# Fitting a nanobody to a patch of leucines and charges

How does a binder cover greasy side chains while satisfying the charges and exposed backbone around them? That is the problem at this site on UPF0235 protein J4N95_00265, from a Chloroflexota bacterium, where helices carrying leucines and acidic residues meet neighboring loops. Every structure here is modelled, and every effect on binding is a computed judgment of that interface rather than a measurement.

Target: MRYYRATVRAATAHIATGAGLEARIRVRLTPRSARNEITGWRDGLLRVRVTAPPVDGKANAALEQLVANTLGVRKSAVSVVSGARGREKTITIEGYSKDEVHDLLGRADT

Starting nanobody: DVQLQASGGGSVQAGGSLRLSCVASQNISRFASMGWYRQVPGSQRERVALIINGRIKYAGSVEGRFTISRDNAKNSIYLQMNNLKPEDSAVYYCRAVQGEVYWGQGTQVTVSS

In silico complex, binder last:
């Protein structure tokens, strides 16, 4: 878990707010695609394509890296926490709320 | 490490305006995202406005009233807040992301009806 520090100016000189925002979202992952791409939300699932094959955790690692890059966080802030062998997965994302992730990873025209 | 210094909060009547500023200790062009969040006591921080990967995103409750901007030469972002409402009252935080998430000091905004 990554810790964040914040300072509240009123009332106290410094308040460190600990573990920040975290999102838990469902993903439909398509491996062996032509490119790495987050294609948007459908049926409550984030649809993601990766070039990596679905072997030895490579597709999961590519998913984690693509989401992390898109949001600007370290890869370790994005983790596959269930569905490691299936196409539908649950991931956690540190640093953003679920509503933010939904808004930020959506396609601009959707 | 990145240091973020937020300022510009204050008290204002409903319908008024305030401009928040956030100065970073390093070149803001390096951040994947930078923006403004707010928090009322007892609630989670919520996104107000964000610049991420060249796109600007606003919370629906502030769209059309608030404008985020940046000035790379001054390593600063701004939040122009117009037509303020009592429900905009909160501590406002500047946030930046580049691998790690960095938070600035809060600046209090109080809007009286």
């Amino acid at each position: 878990m990554r810790y964040y520090r914040a300072t509240v100016r009123a009332a106290t000189a410094h308040i460190a707010t600990g573990a920040g925002l975290e999102a838990r979202i469902r993903v439909r992952l398509t491996p062996r695609s032509a490119r790495n791409e987050i294609t948007g939300w459908r049926d409550g699932l984030l649809r993601v394509r990766v070039t990596a094959p679905p072997v030895d955790g490579k597709a999961n690692a590519a998913l984690e890296q693509l989401v992390a890059n898109t949001l600007g966080v370290r890869k370790s802030a994005v983790s596959v926490v269930s569905g490691a062998r299936g196409r539908e997965k649950t991931i956690t994302i540190e640093g953003y709320s679920k509503d933010e992730v939904h808004d930020l990873l959506g396609r601009a025209d959707t | 490490d990145v240091q973020l210094q937020a300022s510009g909060g204050g008290s204002v009547q409903a319908g008024g305006s305030l401009r928040l500023s956030c100065v970073a200790s390093q070149n803001i062009s390096r951040f994947a995202s930078m923006g403004w969040y707010r928090q009322v006591p007892g609630s989670q921080r919520e996104r107000v406005a964000l610049i991420i990967n060249g796109r600007i995103k606003y919370a629906g409750s502030v769209e059309g009233r608030f404008t985020i901007s940046r000035d790379n030469a001054k390593n600063s972002i701004y939040l122009q807040m117009n037509n303020l409402k009592p429900e905009d009252s909160a501590v406002y935080y500047c946030r930046a992301v580049q691998g790690e998430v960095y938070w600035g000091q809060g600046t209090q905004v109080t809007v009286s009806s």

Numbering runs sequentially along each chain, without an antibody scheme. Initially, the binder's CDR2 covers target L71 and L104, its CDR3 follows target G72 to R74, and its framework meets target E100 and D103. Each mutant is made from, and compared with, the best design so far, called the template.

## K57R

What happens when arginine replaces this CDR2 lysine? Predicted affinity is about unchanged, and the template stays. K57 rests against target L104, whereas R57 forms a salt bridge with target D103, apparently an even trade.

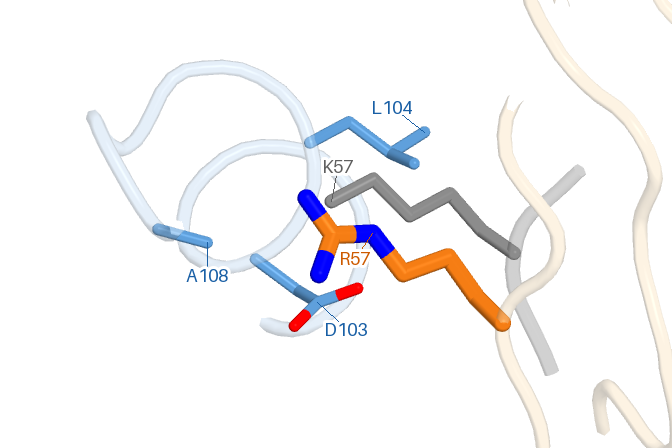
K57R near target D103, L104 and A108, with the old side chain gray, the new one orange and target residues blue. Dashes in these pictures mark polar contacts in a single prediction; the description keeps to bonds found in a majority of the models.

## I52F

How does an aromatic ring compare with a branched chain in CDR2? I52F is expected to enhance affinity, and it joins the template. Both side chains touch target L71 and L104, but the broader ring plausibly covers them better. The pose and some distant contacts also shift, so the gain may not be purely local.

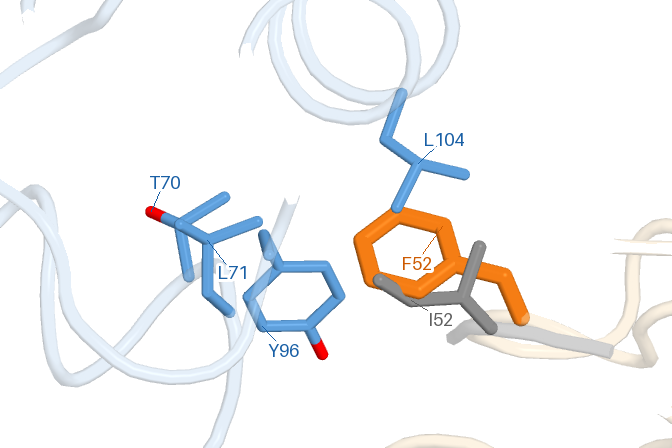
I52F with target T70, L71, Y96 and L104.

## E100D

Does shortening the binder's CDR3 glutamate matter? The predicted effect is neutral, so the template keeps E100. Aspartate loses the snug contact with target R74 but preserves the salt bridge, suggesting that charge counts for more than length.

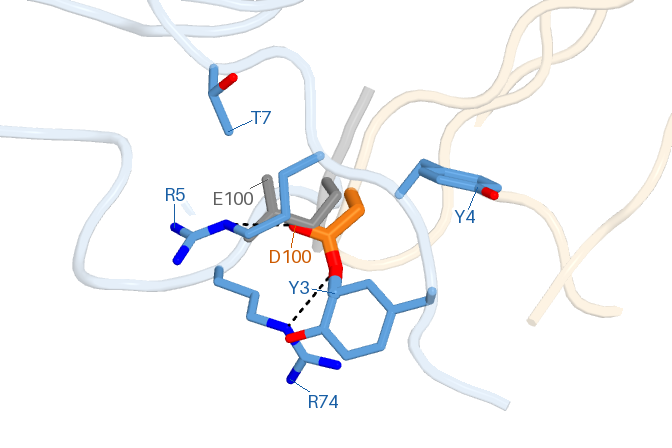
Binder E100D with target R74, Y3, Y4 and R5.

## F52Q

What if position 52 carries a polar amide? Predicted affinity is lower, and F52 stays. Where the ring lies against target L71 and L104, glutamine only grazes target T70 and L104, probably leaving the leucines poorly covered.

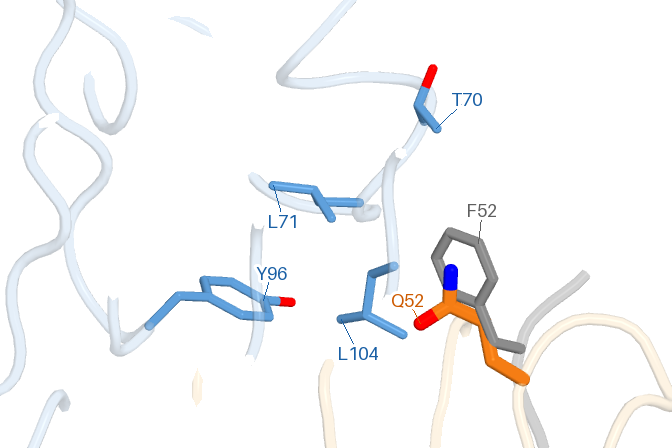
F52Q with target T70, L71, Y96 and L104.

## L50F, F52H and Y102R

How do two new CDR2 rings fare alongside a CDR3 arginine? Together they are predicted to be very harmful, and none is kept. F50 touches target L104 as leucine does. H52 retains both leucine contacts and adds a hydrogen bond to the target T70 backbone, while position 102 has no steady partner either way. These contacts do not explain the drop, and no single mutation can be blamed.

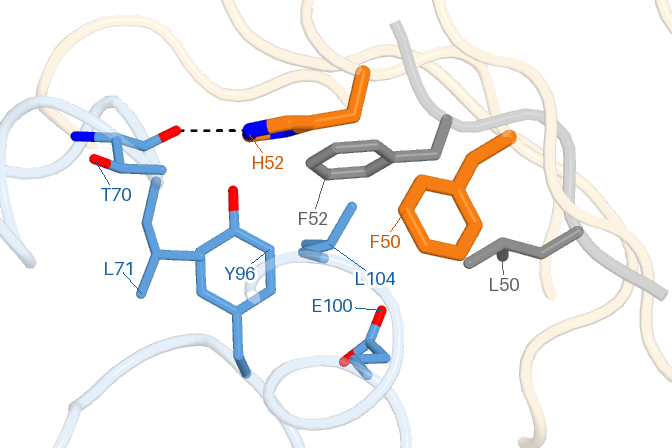
F52H and L50F with target T70, L71, Y96 and L104.

## N53Q

What does a longer amide do in CDR2? It is predicted to be harmless but no improvement, so N53 remains. Asparagine only brushes target T70, while glutamine hydrogen-bonds to its backbone. Binder V97 meanwhile loses touch with target G72, perhaps offsetting the bond.

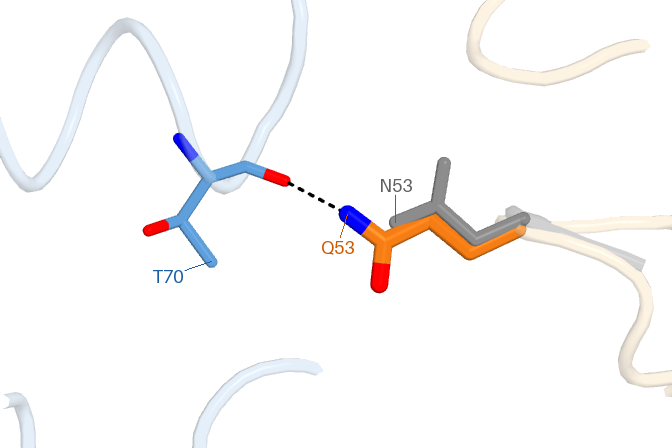
N53Q beside target T70, with the old binder laid onto the new pose.

## R95Y

What follows when tyrosine replaces this CDR3 arginine? The predicted effect is strongly negative, and R95 stays. Arginine hydrogen-bonds to the target G95 backbone and pairs with target E100, whereas the mutant cannot be placed reliably on the target. A neutral ring cannot supply that salt bridge, which may be part of an anchor.

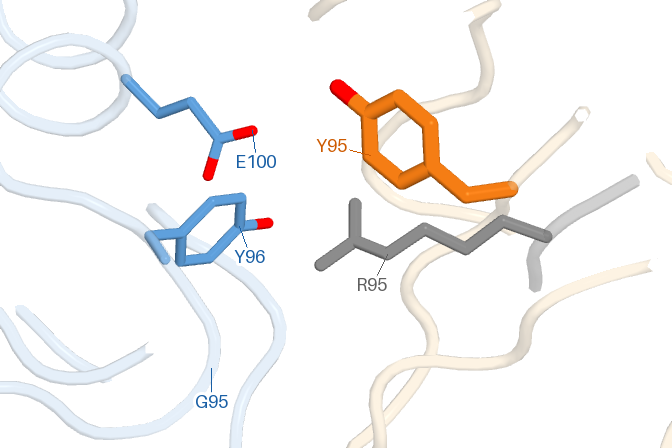
Binder R95Y with target G95, Y96 and E100.

## R55Y, K57F and E100D

Suppose two CDR2 cations become aromatic while the CDR3 acid shortens: which way does binding move? Predicted affinity is higher, and all three enter the template.

R55 has no steady partner, but Y55 lies against target R107. F57 gives up the lysine's salt bridge to target D103, keeps contact with target D103 and L104, and also reaches R107. D100 still pairs with target R74, and binder S33 gains a hydrogen bond to target Y96.

Rings can lie along an arginine where positive side chains would be repelled. Since E100D alone is neutral, the aromatic pair is the likelier cause, though neither member is tested alone.

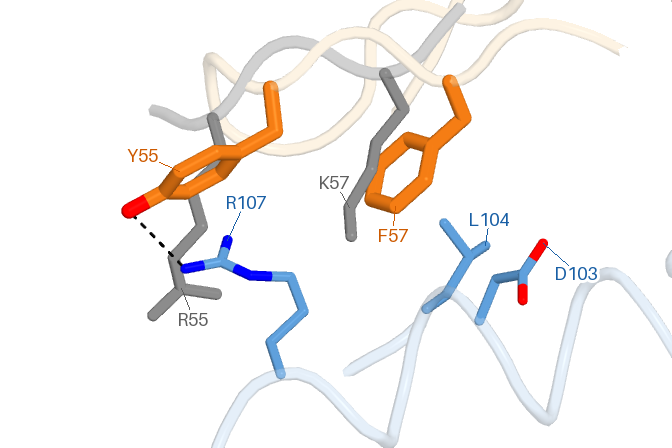
K57F and R55Y with target D103, L104 and R107.

## L50Q

How does glutamine serve in place of this CDR2 leucine? It is expected to hurt badly, so L50 remains. Leucine contacts target L104, while glutamine hydrogen-bonds to the target T70 backbone in a different pose. A polar group may be too costly to bury in the original arrangement.

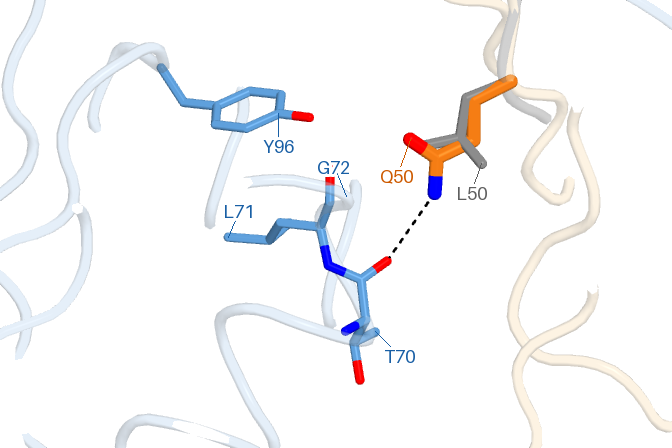
L50Q with target T70, L71, G72 and Y96, the old binder laid onto the new pose.

## N53Q on the current template

What does the longer amide do with Y55 and F57 nearby? Here it is predicted to be helpful, and it is carried forward. N53 has no steady contact in this template, but Q53 hydrogen-bonds to the target D109 backbone, and binder F52 gains target A108. The same mutation finds a different partner, probably because the intervening changes have repositioned the loop.

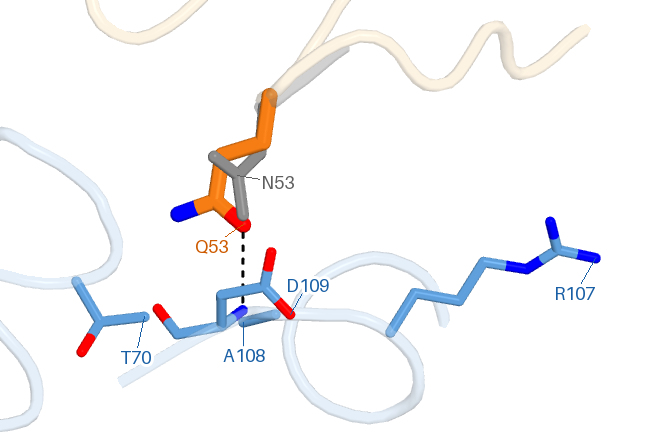
N53Q with target T70, R107, A108 and D109, the old binder laid onto the new pose.

## Y55F

What comes of removing this tyrosine's hydroxyl? Y55F is expected to reduce affinity, and Y55 stays. Either ring meets target R107, but binder Q53 switches its backbone partner from target D109 to T70. The hydroxyl may therefore help position its neighbor.

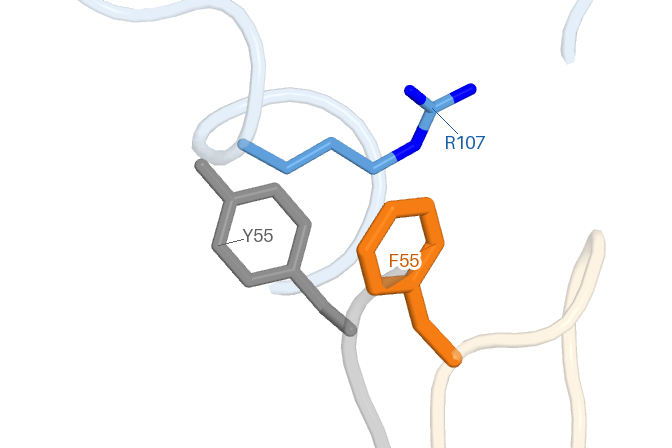
Y55F beside target R107.

## F52I, R95F and V97N

How does restoring isoleucine in CDR2 combine with two CDR3 changes? Predicted affinity is far lower, and the template stands. In the template, F52 contacts target L71, L104 and A108, R95 engages target G95 and Y96, and V97 skims target L71 to V73 and Y96. The mutant has no trustworthy pose. Losing R95 is a reasonable suspect given R95Y, but the effects cannot be separated.

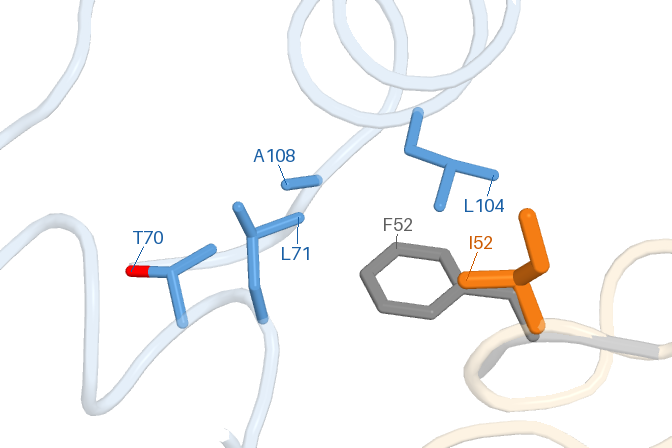
F52I with target T70, L71, L104 and A108, the mutant laid onto the template's pose.

## R30S

What about trimming a CDR1 arginine to serine? The predicted effect is negative, so R30 is retained. Neither residue touches the target steadily, so direct contacts offer no explanation. The pose does shift, taking binder F52 off target A108 and moving binder Q53 from target D109 to T70.

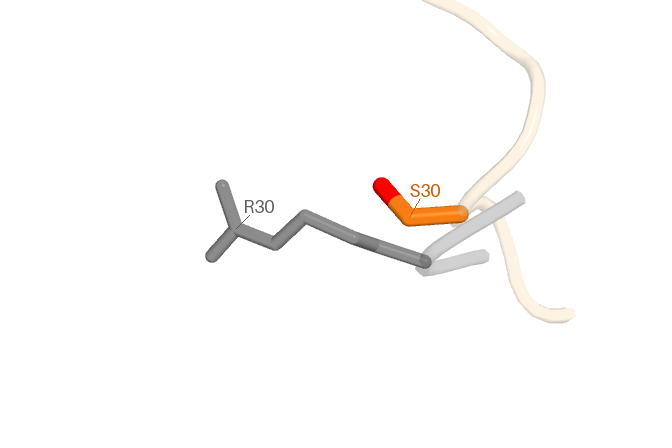
R30S, with no target residue close enough to be drawn.

## S33V

How does valine compare with serine at this CDR1 position? S33V is expected to help, and it joins the template. A hydrogen bond to target Y96 becomes a nonpolar contact, which may suit that aromatic side chain better. Binder Q53 also settles against target D109, although binder L50 leaves target L104 and F52 leaves target L71.

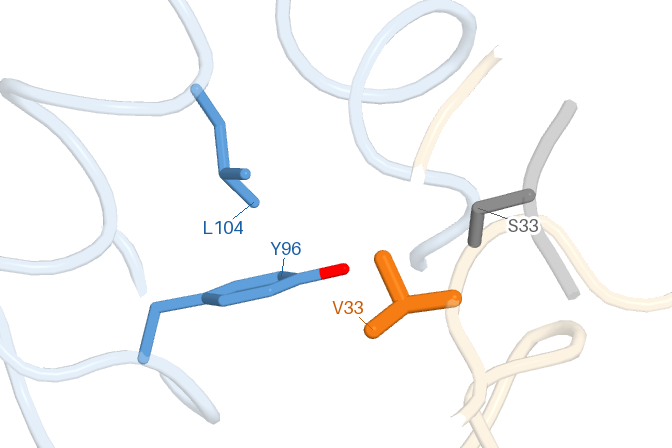
S33V with target Y96 and L104.

## G99A

What does adding a methyl to this CDR3 glycine do? Predicted affinity hardly moves, and G99 stays. Both residues make backbone hydrogen bonds with target G72 and R74. Alanine's extra contact with R74 seems to add little to that pairing.

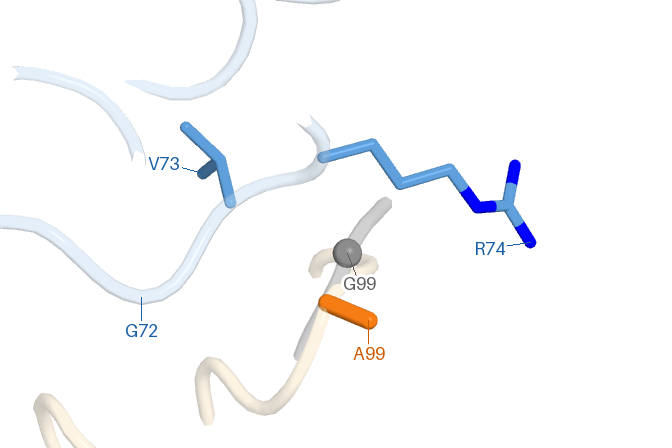
G99A with target G72, V73 and R74.

## F52W, Y55F and Y102E

What results from enlarging one CDR2 ring, removing another's hydroxyl and adding a CDR3 acid? The combination is predicted to be very harmful and is not kept. W52 retains target L104 and A108, adds R107 and hydrogen-bonds to the T70 backbone. F55 still meets target R107 but lacks the hydrogen bond Y55 now makes to target D109, and Q53 loses D109 too. Position 102 has no steady contact either way. Releasing D109 echoes Y55F alone, though the other mutations may share the blame.

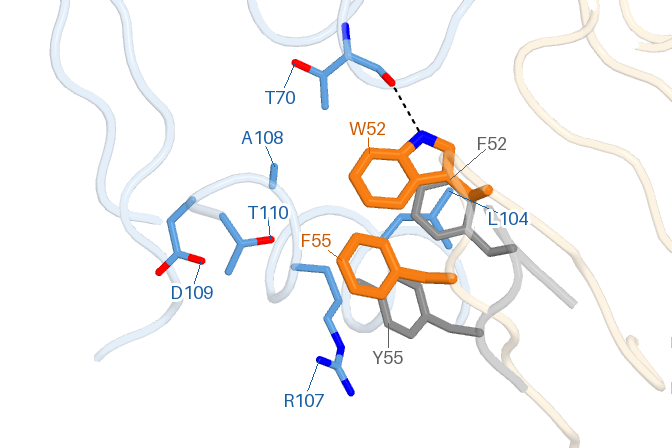
F52W and Y55F with target T70, L104, R107, A108 and D109.

## What this target wants

The best design carries S33V, I52F, N53Q, R55Y, K57F and E100D. Its predicted affinity is far higher than the starting nanobody's, and its interface is modelled with confidence.

Final nanobody: DVQLQASGGGSVQAGGSLRLSCVASQNISRFAVMGWYRQVPGSQRERVALIFQGYIFYAGSVEGRFTISRDNAKNSIYLQMNNLKPEDSAVYYCRAVQGDVYWGQGTQVTVSS

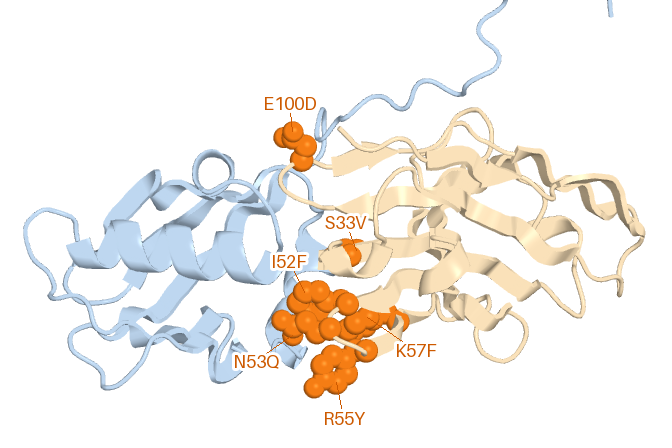
The final complex, with the target pale blue, the binder pale orange and side chains that differ from the start as orange spheres.

In CDR2, the predictions favor an aromatic surface: F52 against target L104 and A108, with Y55 and F57, introduced together, around target R107. In that setting, glutamine at 53 and the tyrosine hydroxyl at 55 hold target D109. In CDR1, they favor a small hydrophobic residue at 33 against target Y96.

Polar contacts complete the interface. Binder R95 bridges target G95 and E100, the backbone at binder position 99 pairs with target G72 and R74, and either acid at binder position 100 serves target R74. Framework Y37 and R47 meet target E100 and D103, though neither is varied.

The predictions argue against glutamine at binder positions 50 or 52, an aromatic residue at 95, and removing the hydroxyl at 55. They also disfavor serine in place of R30, even though that residue has no steady contact with the target.